# Reading a Mixed Surface: A Nanobody on the RNA-Binding Protein KhpA

The surface covered here is a mixed one. Strands of the target supply a greasy floor edged with acidic side chains, and a neighboring helix adds more hydrophobic groups and a few basic ones. A binder lying across it meets oil, negative charge and positive charge within a short distance. The target is KhpA from Actinomycetota, a small RNA-binding protein of the KH-domain family, and the sequence shown may be one domain of it. The binder is a nanobody, a single antibody domain that makes contact through three loops, CDR1, CDR2 and CDR3.

Target sequence: MTDAADKVEGLVEFVARSLVDEPDSVTVTSFEEDDGTLVIEVSASGSEVGKLIGRGGRTINAIRSVVRAAAVKREQRILVDVVDPE

Starting binder sequence: QVQLQESGGGLVQTGGSLRLSCKASGRSISDSAMAWSRQAPGKQREFVASISHNGGRTYYSGSVKGRFTVSRDNAKETVYLQMNDLKPEDSAVYYCAASNEESPGTYLELYDYWGRGTQVTVSS

Backbone model:
């Protein structure tokens, strides 16, 4: 795991926690796929996840756009999945 | 604009297997995350499984994990749901869904296009 990956994961976590009313319900983890792609998994409690996703996915897609820009600069593909905490 | 058509549903005994297919037309789904949901009579539509655009990541609801497998064949514009060890509580209309995004999730709000559904009935 690179230092750049830790920074992008931290950025996603910071933003996700700032968007919800219960920041402690936000969990962010990451892993690399075999091709070097970094996958960031984000979850929140059922009552909070709508704030993270936003109407029509607008909020999560804005986060994805920022992550994509950071990924280009670092020459690493970074994708964001929104998943159930279970 | 994408159109999704599910097939492969039917009547099966408890413990049996079925394979559902979802054929996409109108535009390619090779850049789209895909999902399956289901709805039983009197219940809300629930998430079943999702798969990333390239098939590299899959997610499952807890009720089907270990029994169901989602897969895709982008060359055929088709997504599959292999359902093994079926139980009466799996009886539902199963719907295929596509996202405008490559990345999947386990929330149905992430998916933009929906098929008409295919009925799965599991008898005791």
């Amino acid at each position: 795991m690179t230092d750049a990956a830790d920074k992008v994961e931290g950025l996603v976590e910071f933003v996700a926690r700032s968007l919800v009313d219960e920041p402690d319900s936000v969990t962010v983890t990451s892993f690399e796929e075999d091709d070097g792609t970094l996958v960031i998994e984000v979850s929140a409690s059922g009552s909070e996840v709508g704030k993270l996703i936003g109407r029509g996915g607008r909020t999560i897609n804005a986060i994805r756009s920022v992550v994509r820009a950071a990924a280009v600069k670092r020459e690493q593909r970074i994708l964001v999945d929104v998943v159930d905490p279970e | 604009q994408v159109q999704l058509q599910e097939s492969g549903g039917g009547l099966v005994q408890t413990g049996g297997s079925l394979r559902l297919s979802c054929k996409a037309s109108g535009r390619s789904i090779s850049d789209s995350a895909m999902a399956w949901s289901r709805q039983a009579p009197g219940k809300q539509r629930e998430f079943v499984a999702s798969i990333s655009h390239n098939g590299g990541r899959t997610y499952y609801s807890g009720s089907v994990k270990g029994r169901f497998t989602v897969s895709r064949d982008n060359a055929k514009e088709t997504v599959y749901l292999q359902m093994n060890d079926l139980k009466p509580e799996d009886s539902a209309v199963y719907y295929c869904a596509a996202s405008n995004e490559e990345s999947p999730g386990t929330y149905l709000e992430l998916y933009d296009y929906w098929g008409r559904g295919t009925q799965v009935t599991v008898s005791s």

Residues are numbered sequentially along each chain as shown, not by an antibody scheme. Every structure and every outcome below is a computed prediction, not a laboratory measurement, and whether any of these proteins really binds is unknown.

In the starting model, CDR2 faces the acidic strands: the binder's R57 forms salt bridges with the target's E33 and D81, and Y59 hydrogen-bonds to E41 and D81. CDR3 supplies the rest. Its Y107 sits among V49, I53, V82, V83 and D84 of the target, S103 and T106 follow the strand, and E102 pairs with R77.

## The acidic strands and the tip of CDR3

Y59L in the binder, when compared with the parent sequence, produces much looser predicted binding. The parent's Y59, in CDR2, hydrogen-bonds to the target's E41 and D81 and lies against both, as well as V83. The model finds no reliable placement for the leucine. A likely reason is that leucine has no polar group to offer two acidic residues. The parent sequence stands.

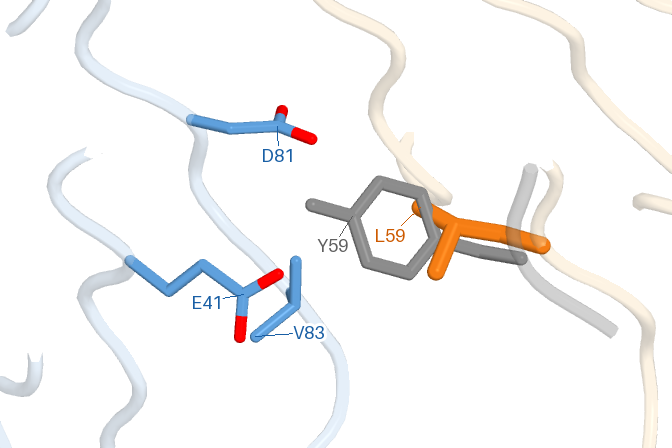
Y59L in close-up, with the old side chain in gray, the new one in orange and the target's E41, D81 and V83 in blue. The close-ups each come from a single predicted structure, whose polar contacts are dashed; only those that persist from model to model count as bonds in the text.

In the E102P mutant, at the tip of CDR3, predicted recognition of the target is better. E102 had a salt bridge with the target's R77; P102 instead rests on L79. R77 is not left unpaired, because the binder's D31, in CDR1, now forms a salt bridge with it, although E101 loses its contact with N61. Proline's nonpolar ring plausibly suits L79 better than a charged group would. E102P is carried forward into the parent sequence.

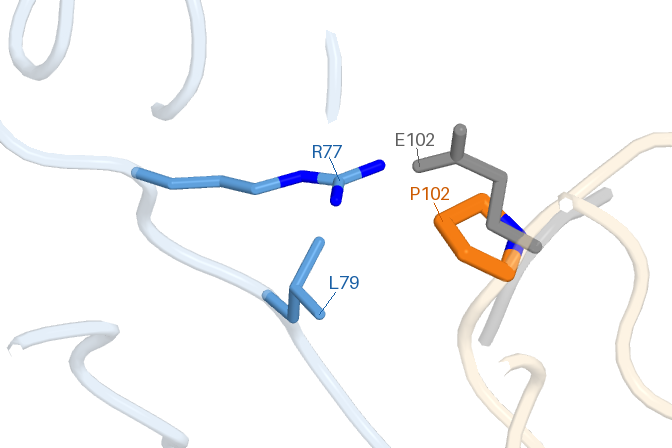
E102P in close-up, with the target's R77 and L79.

Predicted binding to the target, given S103H, drops sharply. In the parent, the small S103 of CDR3 reaches the backbone of the target's V80 with its side chain and touches D81. H103 gives up the V80 bond, spreads over V39, L79 and D81, hydrogen-bonds to D81, and bonds to R64 through its backbone. Meanwhile the binder's R57 loses its salt bridges with E33 and D81 and turns to E41. The larger ring probably disturbs its surroundings more than its new contacts repay. The substitution is dropped.

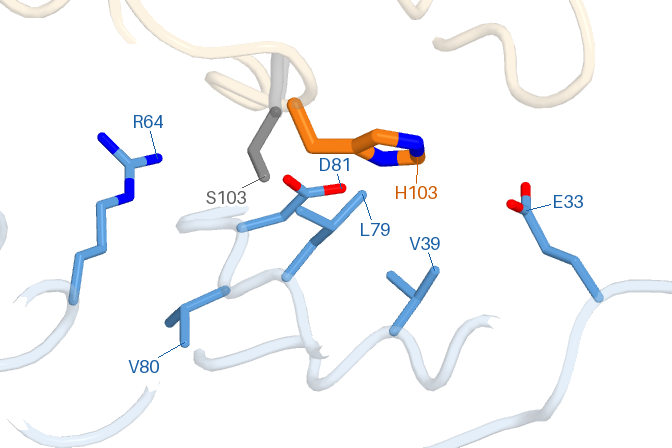
S103H in close-up, among the target's E33, V39, R64, L79, V80 and D81.

There is reason to expect that P102V makes binding to the target weaker. V102 keeps the contact with the target's L79, so the local change is small. The differences lie nearby: the binder's D31 loses its salt bridge with R77, and H53 its hydrogen bond to the same residue. Valine is nonpolar too, so greasiness alone does not seem to account for the value of proline here. P102 stays.

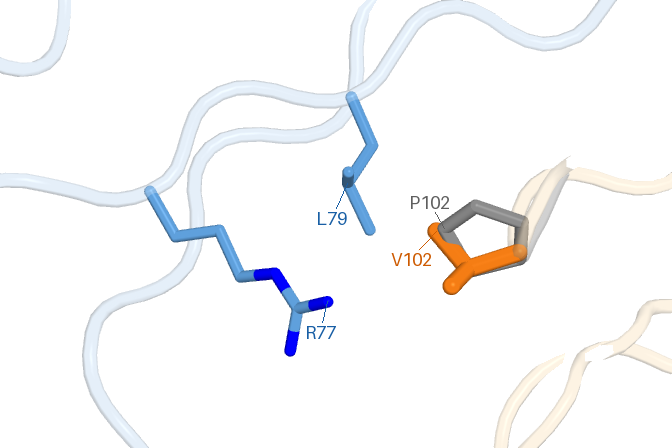
P102V in close-up, with the target's R77 and L79.

The thing to know about S103V is that it is predicted to weaken the interaction with the target severely. V103 touches the target's L79 and D81 but cannot make the side-chain hydrogen bond to the backbone of V80, and that loss is a plausible cause. The binder's R57 also exchanges its salt bridge with E33 for one with E41, and H53 lets go of R77. The parent sequence keeps its serine.

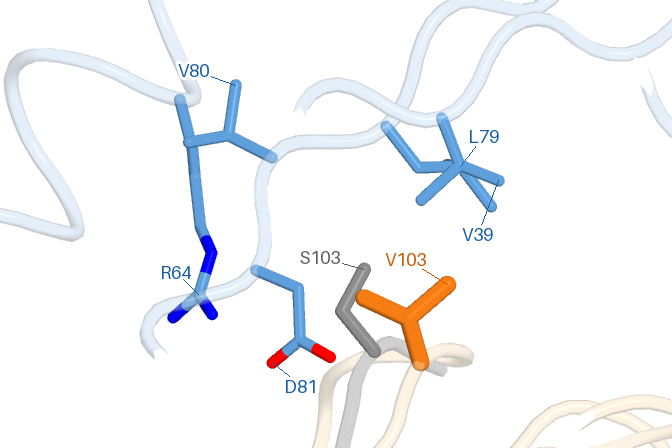
S103V in close-up, with the target's V39, R64, L79, V80 and D81.

## The middle of CDR3 and the hydrophobic pocket

What is modeled next is A33S + N100E + P104G, and the combination appears to enhance binding to the target. A33 and N100 have no lasting contact with the target, and neither do their replacements. At 104, proline's contact with D81 gives way to backbone hydrogen bonds from G104 to the target's R64, D81 and V82. Glycine's lack of a side chain may let the loop come closer, but the three substitutions arrive together and the credit cannot be divided. All three enter the parent sequence.

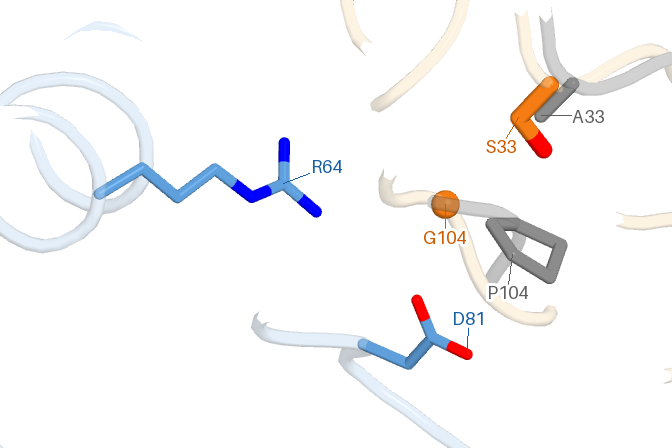
P104G and A33S in close-up, with the target's R64 and D81.

S103W in the binder, when compared with the parent sequence, produces far looser predicted binding. The parent's S103 now touches the target's R64 as well as V80, and still bonds to the V80 backbone. W103 keeps only R64. The binder's T106 and L110 gain contacts with D84 and I60, which evidently do not compensate. Tryptophan is probably too bulky for a place that serine fills. The parent sequence is unchanged.

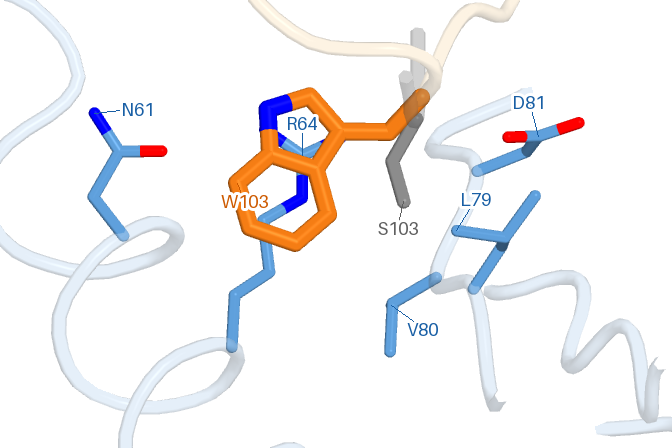
S103W in close-up, with the target's N61, R64, L79, V80 and D81.

In the Y107K mutant, predicted recognition of the target is poorer. Y107, deep in CDR3, lies against the target's V49, I53, V82, V83 and D84. K107 holds on to V49 and I53 and gains a salt bridge with D84, but loses both valines. A charged chain is probably a poor match for a largely greasy pocket, even with an acidic residue at its rim. Y107 remains.

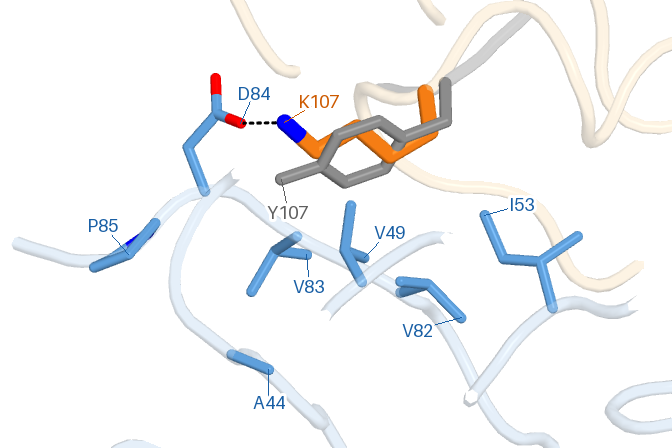
Y107K in close-up, with the target's A44, V49, I53, V82, V83, D84 and P85.

Predicted binding to the target, given G105R, drops steeply. G105 makes only slight contact with the target's V82 and V83, and the model cannot settle on a position for the arginine. A long, charged side chain probably has no comfortable place so near two valines. The glycine is retained.

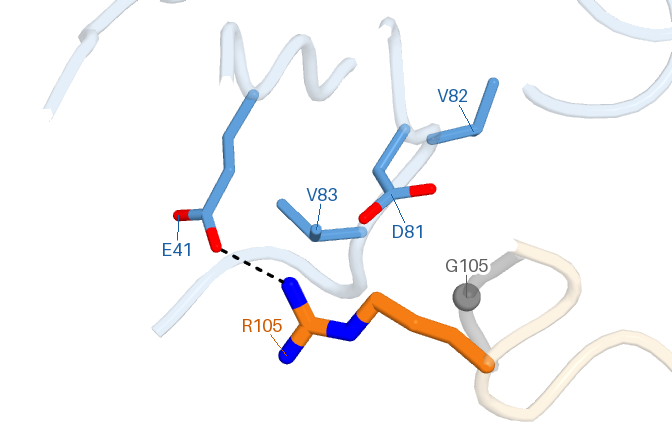
G105R in close-up, with the target's E41, D81, V82 and V83.

There is reason to expect that S103D + G104Y + Y107D makes binding to the target much weaker. The parent's serine bond to V80, the glycine's backbone bonds and the tyrosine's pocket contacts all lack a dependable counterpart in the mutant. Placing a charge in the greasy pocket may contribute, but this mutant alone cannot say which substitution does the damage. None is kept.

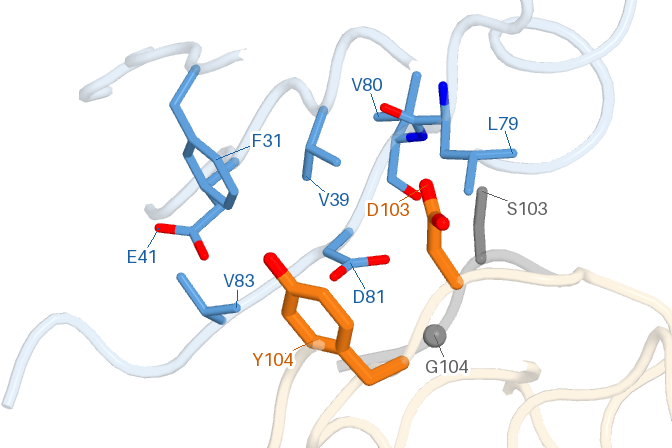
S103D and G104Y in close-up, the mutant laid onto the earlier design's pose, near the target's F31, V39, E41, L79, V80, D81 and V83.

## CDR2 over the acidic patch

The thing to know about R57S is that it is predicted to weaken the interaction with the target. In the parent, R57 lies on the target's F31 and V39 and forms salt bridges with E33 and D81. S57 still hydrogen-bonds to E33, through both backbone and side chain, but no longer reaches the other three. Serine is probably too short to cover this patch. The parent sequence keeps R57.

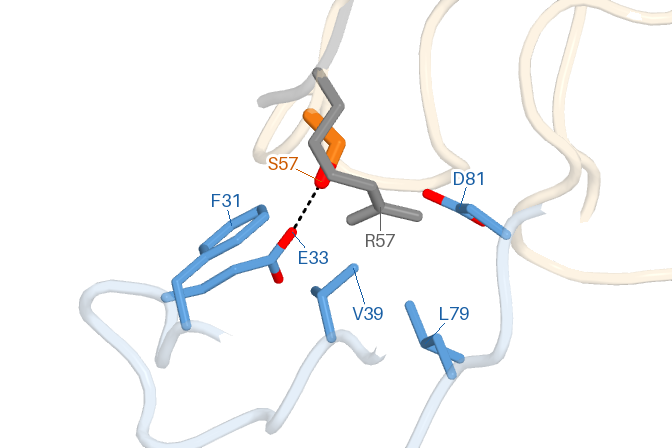
R57S in close-up, with the target's F31, E33, V39, L79 and D81.

What is modeled at the same position is R57H, and it appears to enhance binding to the target. H57 keeps the contacts with the target's F31 and V39, and its side chain hydrogen-bonds to E33 and D81, with a further backbone bond to E33. Nearby, the binder's N54 shifts its hydrogen bond from E33 to D35, and Y59 touches E41 again. Histidine's ring is both flat and polar, which plausibly suits a patch that is part greasy, part acidic. R57H joins the parent sequence.

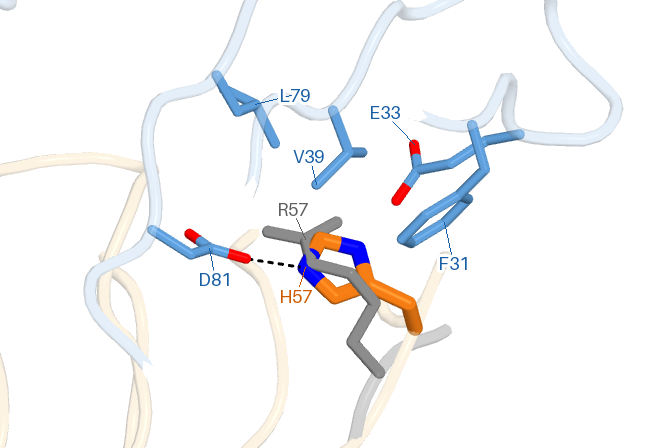
R57H in close-up, with the target's F31, E33, V39, L79 and D81.

## CDR3 between strand and helix

G104Y in the binder, when compared with the parent sequence, produces much looser predicted binding. Y104 lies on the target's R64 and keeps the backbone bonds to D81 and V82, but the backbone bond to R64 goes. So do the binder's D31 and H53 contacts with R77, and E101's contact with N61. The bulky ring probably pushes the loop out of its best fit. G104 stays.

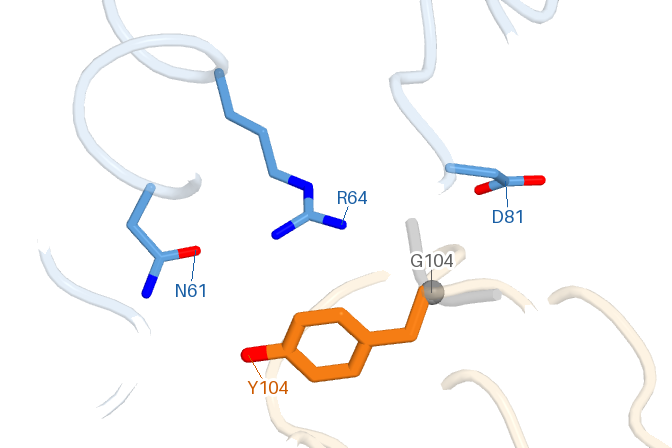
G104Y in close-up, with the target's N61, R64 and D81.

In the Y107F mutant, predicted recognition of the target is intact. F107 touches the same pocket residues as the tyrosine: V49, I53, V82, V83 and D84 of the target. The two side chains differ by one hydroxyl, which apparently matters little here, while the aromatic ring is common to both. With no predicted gain, the parent sequence keeps Y107.

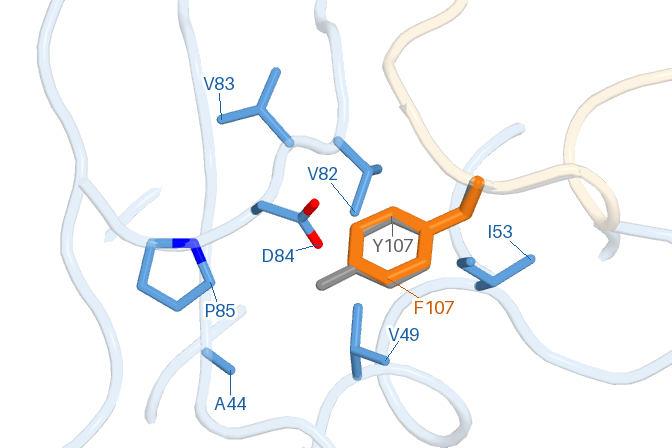
Y107F in close-up, with the target's A44, V49, I53, V82, V83, D84 and P85.

Predicted binding to the target, given S103D, stays level. D103 keeps the parent's side-chain bond to the backbone of the target's V80 and its contact with L79, and adds salt bridges with R64 and R68. The contacts do not explain why these additions bring no predicted gain. The serine is kept.

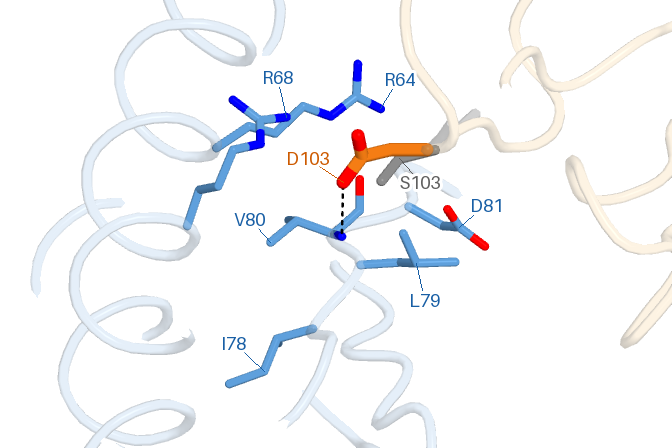
S103D in close-up, with the target's R64, R68, I78, L79, V80 and D81.

There is reason to expect that E101W + S103A + L110Y makes binding to the target far weaker. W101 touches the target's N61, R64 and R68 but gives up E101's salt bridge with R68. A103 loses the bond to the V80 backbone. Y110 still reaches I53 and V82, as L110 does. The lost polar contacts may matter, but the three effects cannot be separated. The parent sequence is unaltered.

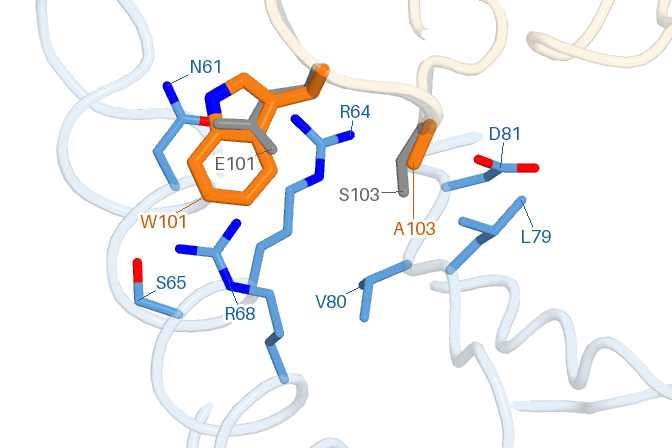
E101W and S103A in close-up, with the target's N61, R64, S65, R68, L79, V80 and D81.

The thing to know about S103I is that it is predicted to weaken the interaction with the target. I103 turns to the helix, touching the target's I60, N61 and R64, and abandons L79 and the V80 backbone. The binder's P102 leaves L79 as well, and D31 loses R77. As with valine, a nonpolar side chain cannot replace serine's hydrogen bond, a likely part of the cause. S103 remains.

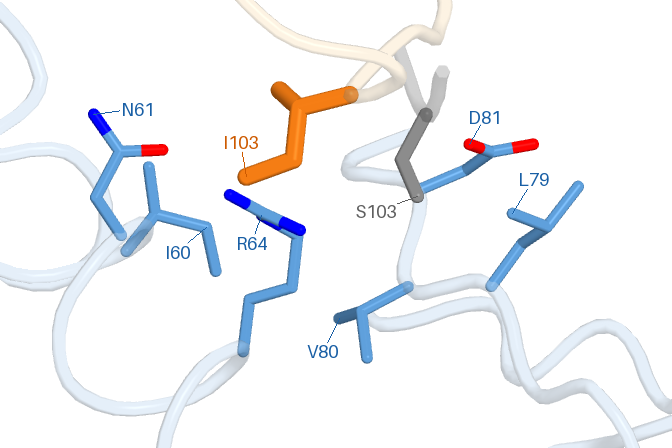
S103I in close-up, with the target's I60, N61, R64, L79, V80 and D81.

## The rim of CDR1 and CDR2

What is modeled here is D31F + S52G + G56Y, and the combination appears to leave binding to the target unaffected. The binder's new F31 has no lasting contact, so D31's salt bridge with the target's R77 is gone. G52 gives up a faint touch on E33, while Y56 lies against E33 and D35. Gains and losses may cancel, though the mutant cannot show this. The parent sequence carries on without them.

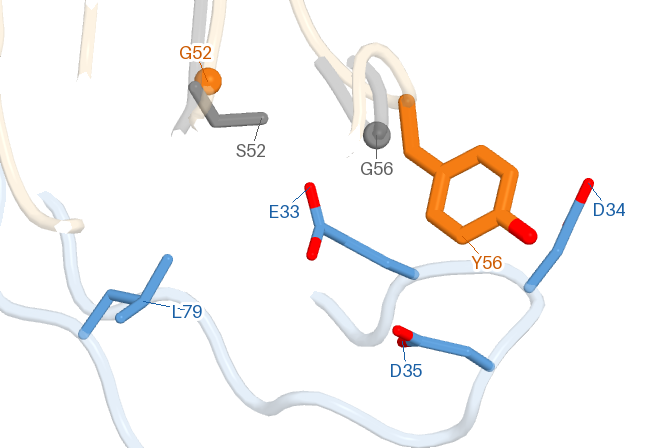
G56Y and S52G in close-up, with the target's E33, D34, D35 and L79.

Y59F in the binder, when compared with the parent sequence, produces far looser predicted binding. F59 still lies against the target's E41, D81 and V83, but the hydrogen bonds to E41 and D81 disappear. Since the ring is preserved, the hydroxyl is the likely point of difference. Y59 is kept.

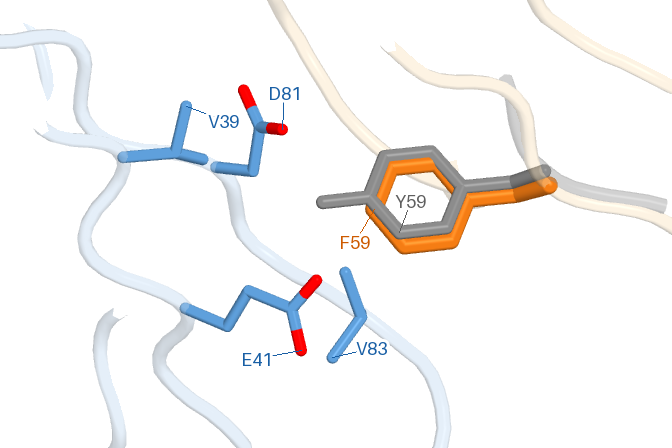
Y59F in close-up, with the target's V39, E41, D81 and V83.

## The assembled interface

The best design overall is the parent sequence that includes E102P, A33S, N100E, P104G and R57H. Its predicted binding is far stronger than that of the starting sequence, and its modelled interface is a confident one.

Final binder sequence: QVQLQESGGGLVQTGGSLRLSCKASGRSISDSSMAWSRQAPGKQREFVASISHNGGHTYYSGSVKGRFTVSRDNAKETVYLQMNDLKPEDSAVYYCAASEEPSGGTYLELYDYWGRGTQVTVSS

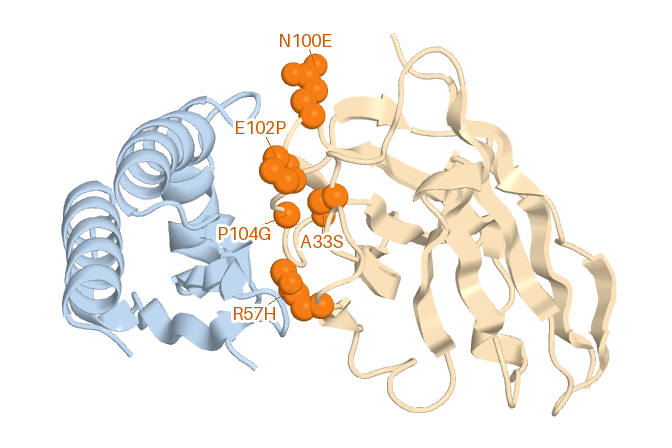
The whole final complex, with the target in pale blue, the binder in pale orange, and the side chains that differ from the start as orange spheres.

## What this surface asks of a binder

The predictions favor a binder that treats the acidic strands and the greasy pocket differently. Over the strands, position 59 needs an aromatic ring with a hydroxyl, since neither leucine nor phenylalanine holds up. Position 57 favors histidine over arginine, and arginine over serine: a side chain that can cover F31 and V39 of the target while bonding to E33 and D81.

In the pocket formed by V49, I53, V82 and V83, position 107 wants an aromatic ring. There the hydroxyl is dispensable, and lysine is a predicted loss. The same atom group can thus be decisive at one position and idle at another.

Between strand and helix, position 103 wants a small side chain that hydrogen-bonds to the backbone of V80. Serine and aspartate serve equally well, while histidine, valine, tryptophan and isoleucine all lose ground. Position 102 favors proline over glutamate and valine. Glycine is preferred to tyrosine at 104 and to arginine at 105; its advantage over proline at 104 is less certain, because that substitution came with two others. The roles of E101, L110 and D31 also remain open, having been tested only in combinations.

What to avoid, on these predictions, is bulk at 103 to 105, charge in the greasy pocket, and any exchange at 59 that keeps the shape but loses the hydrogen bonds. A new contact is not a gain in itself: several mutants add contacts and are still predicted to bind less well.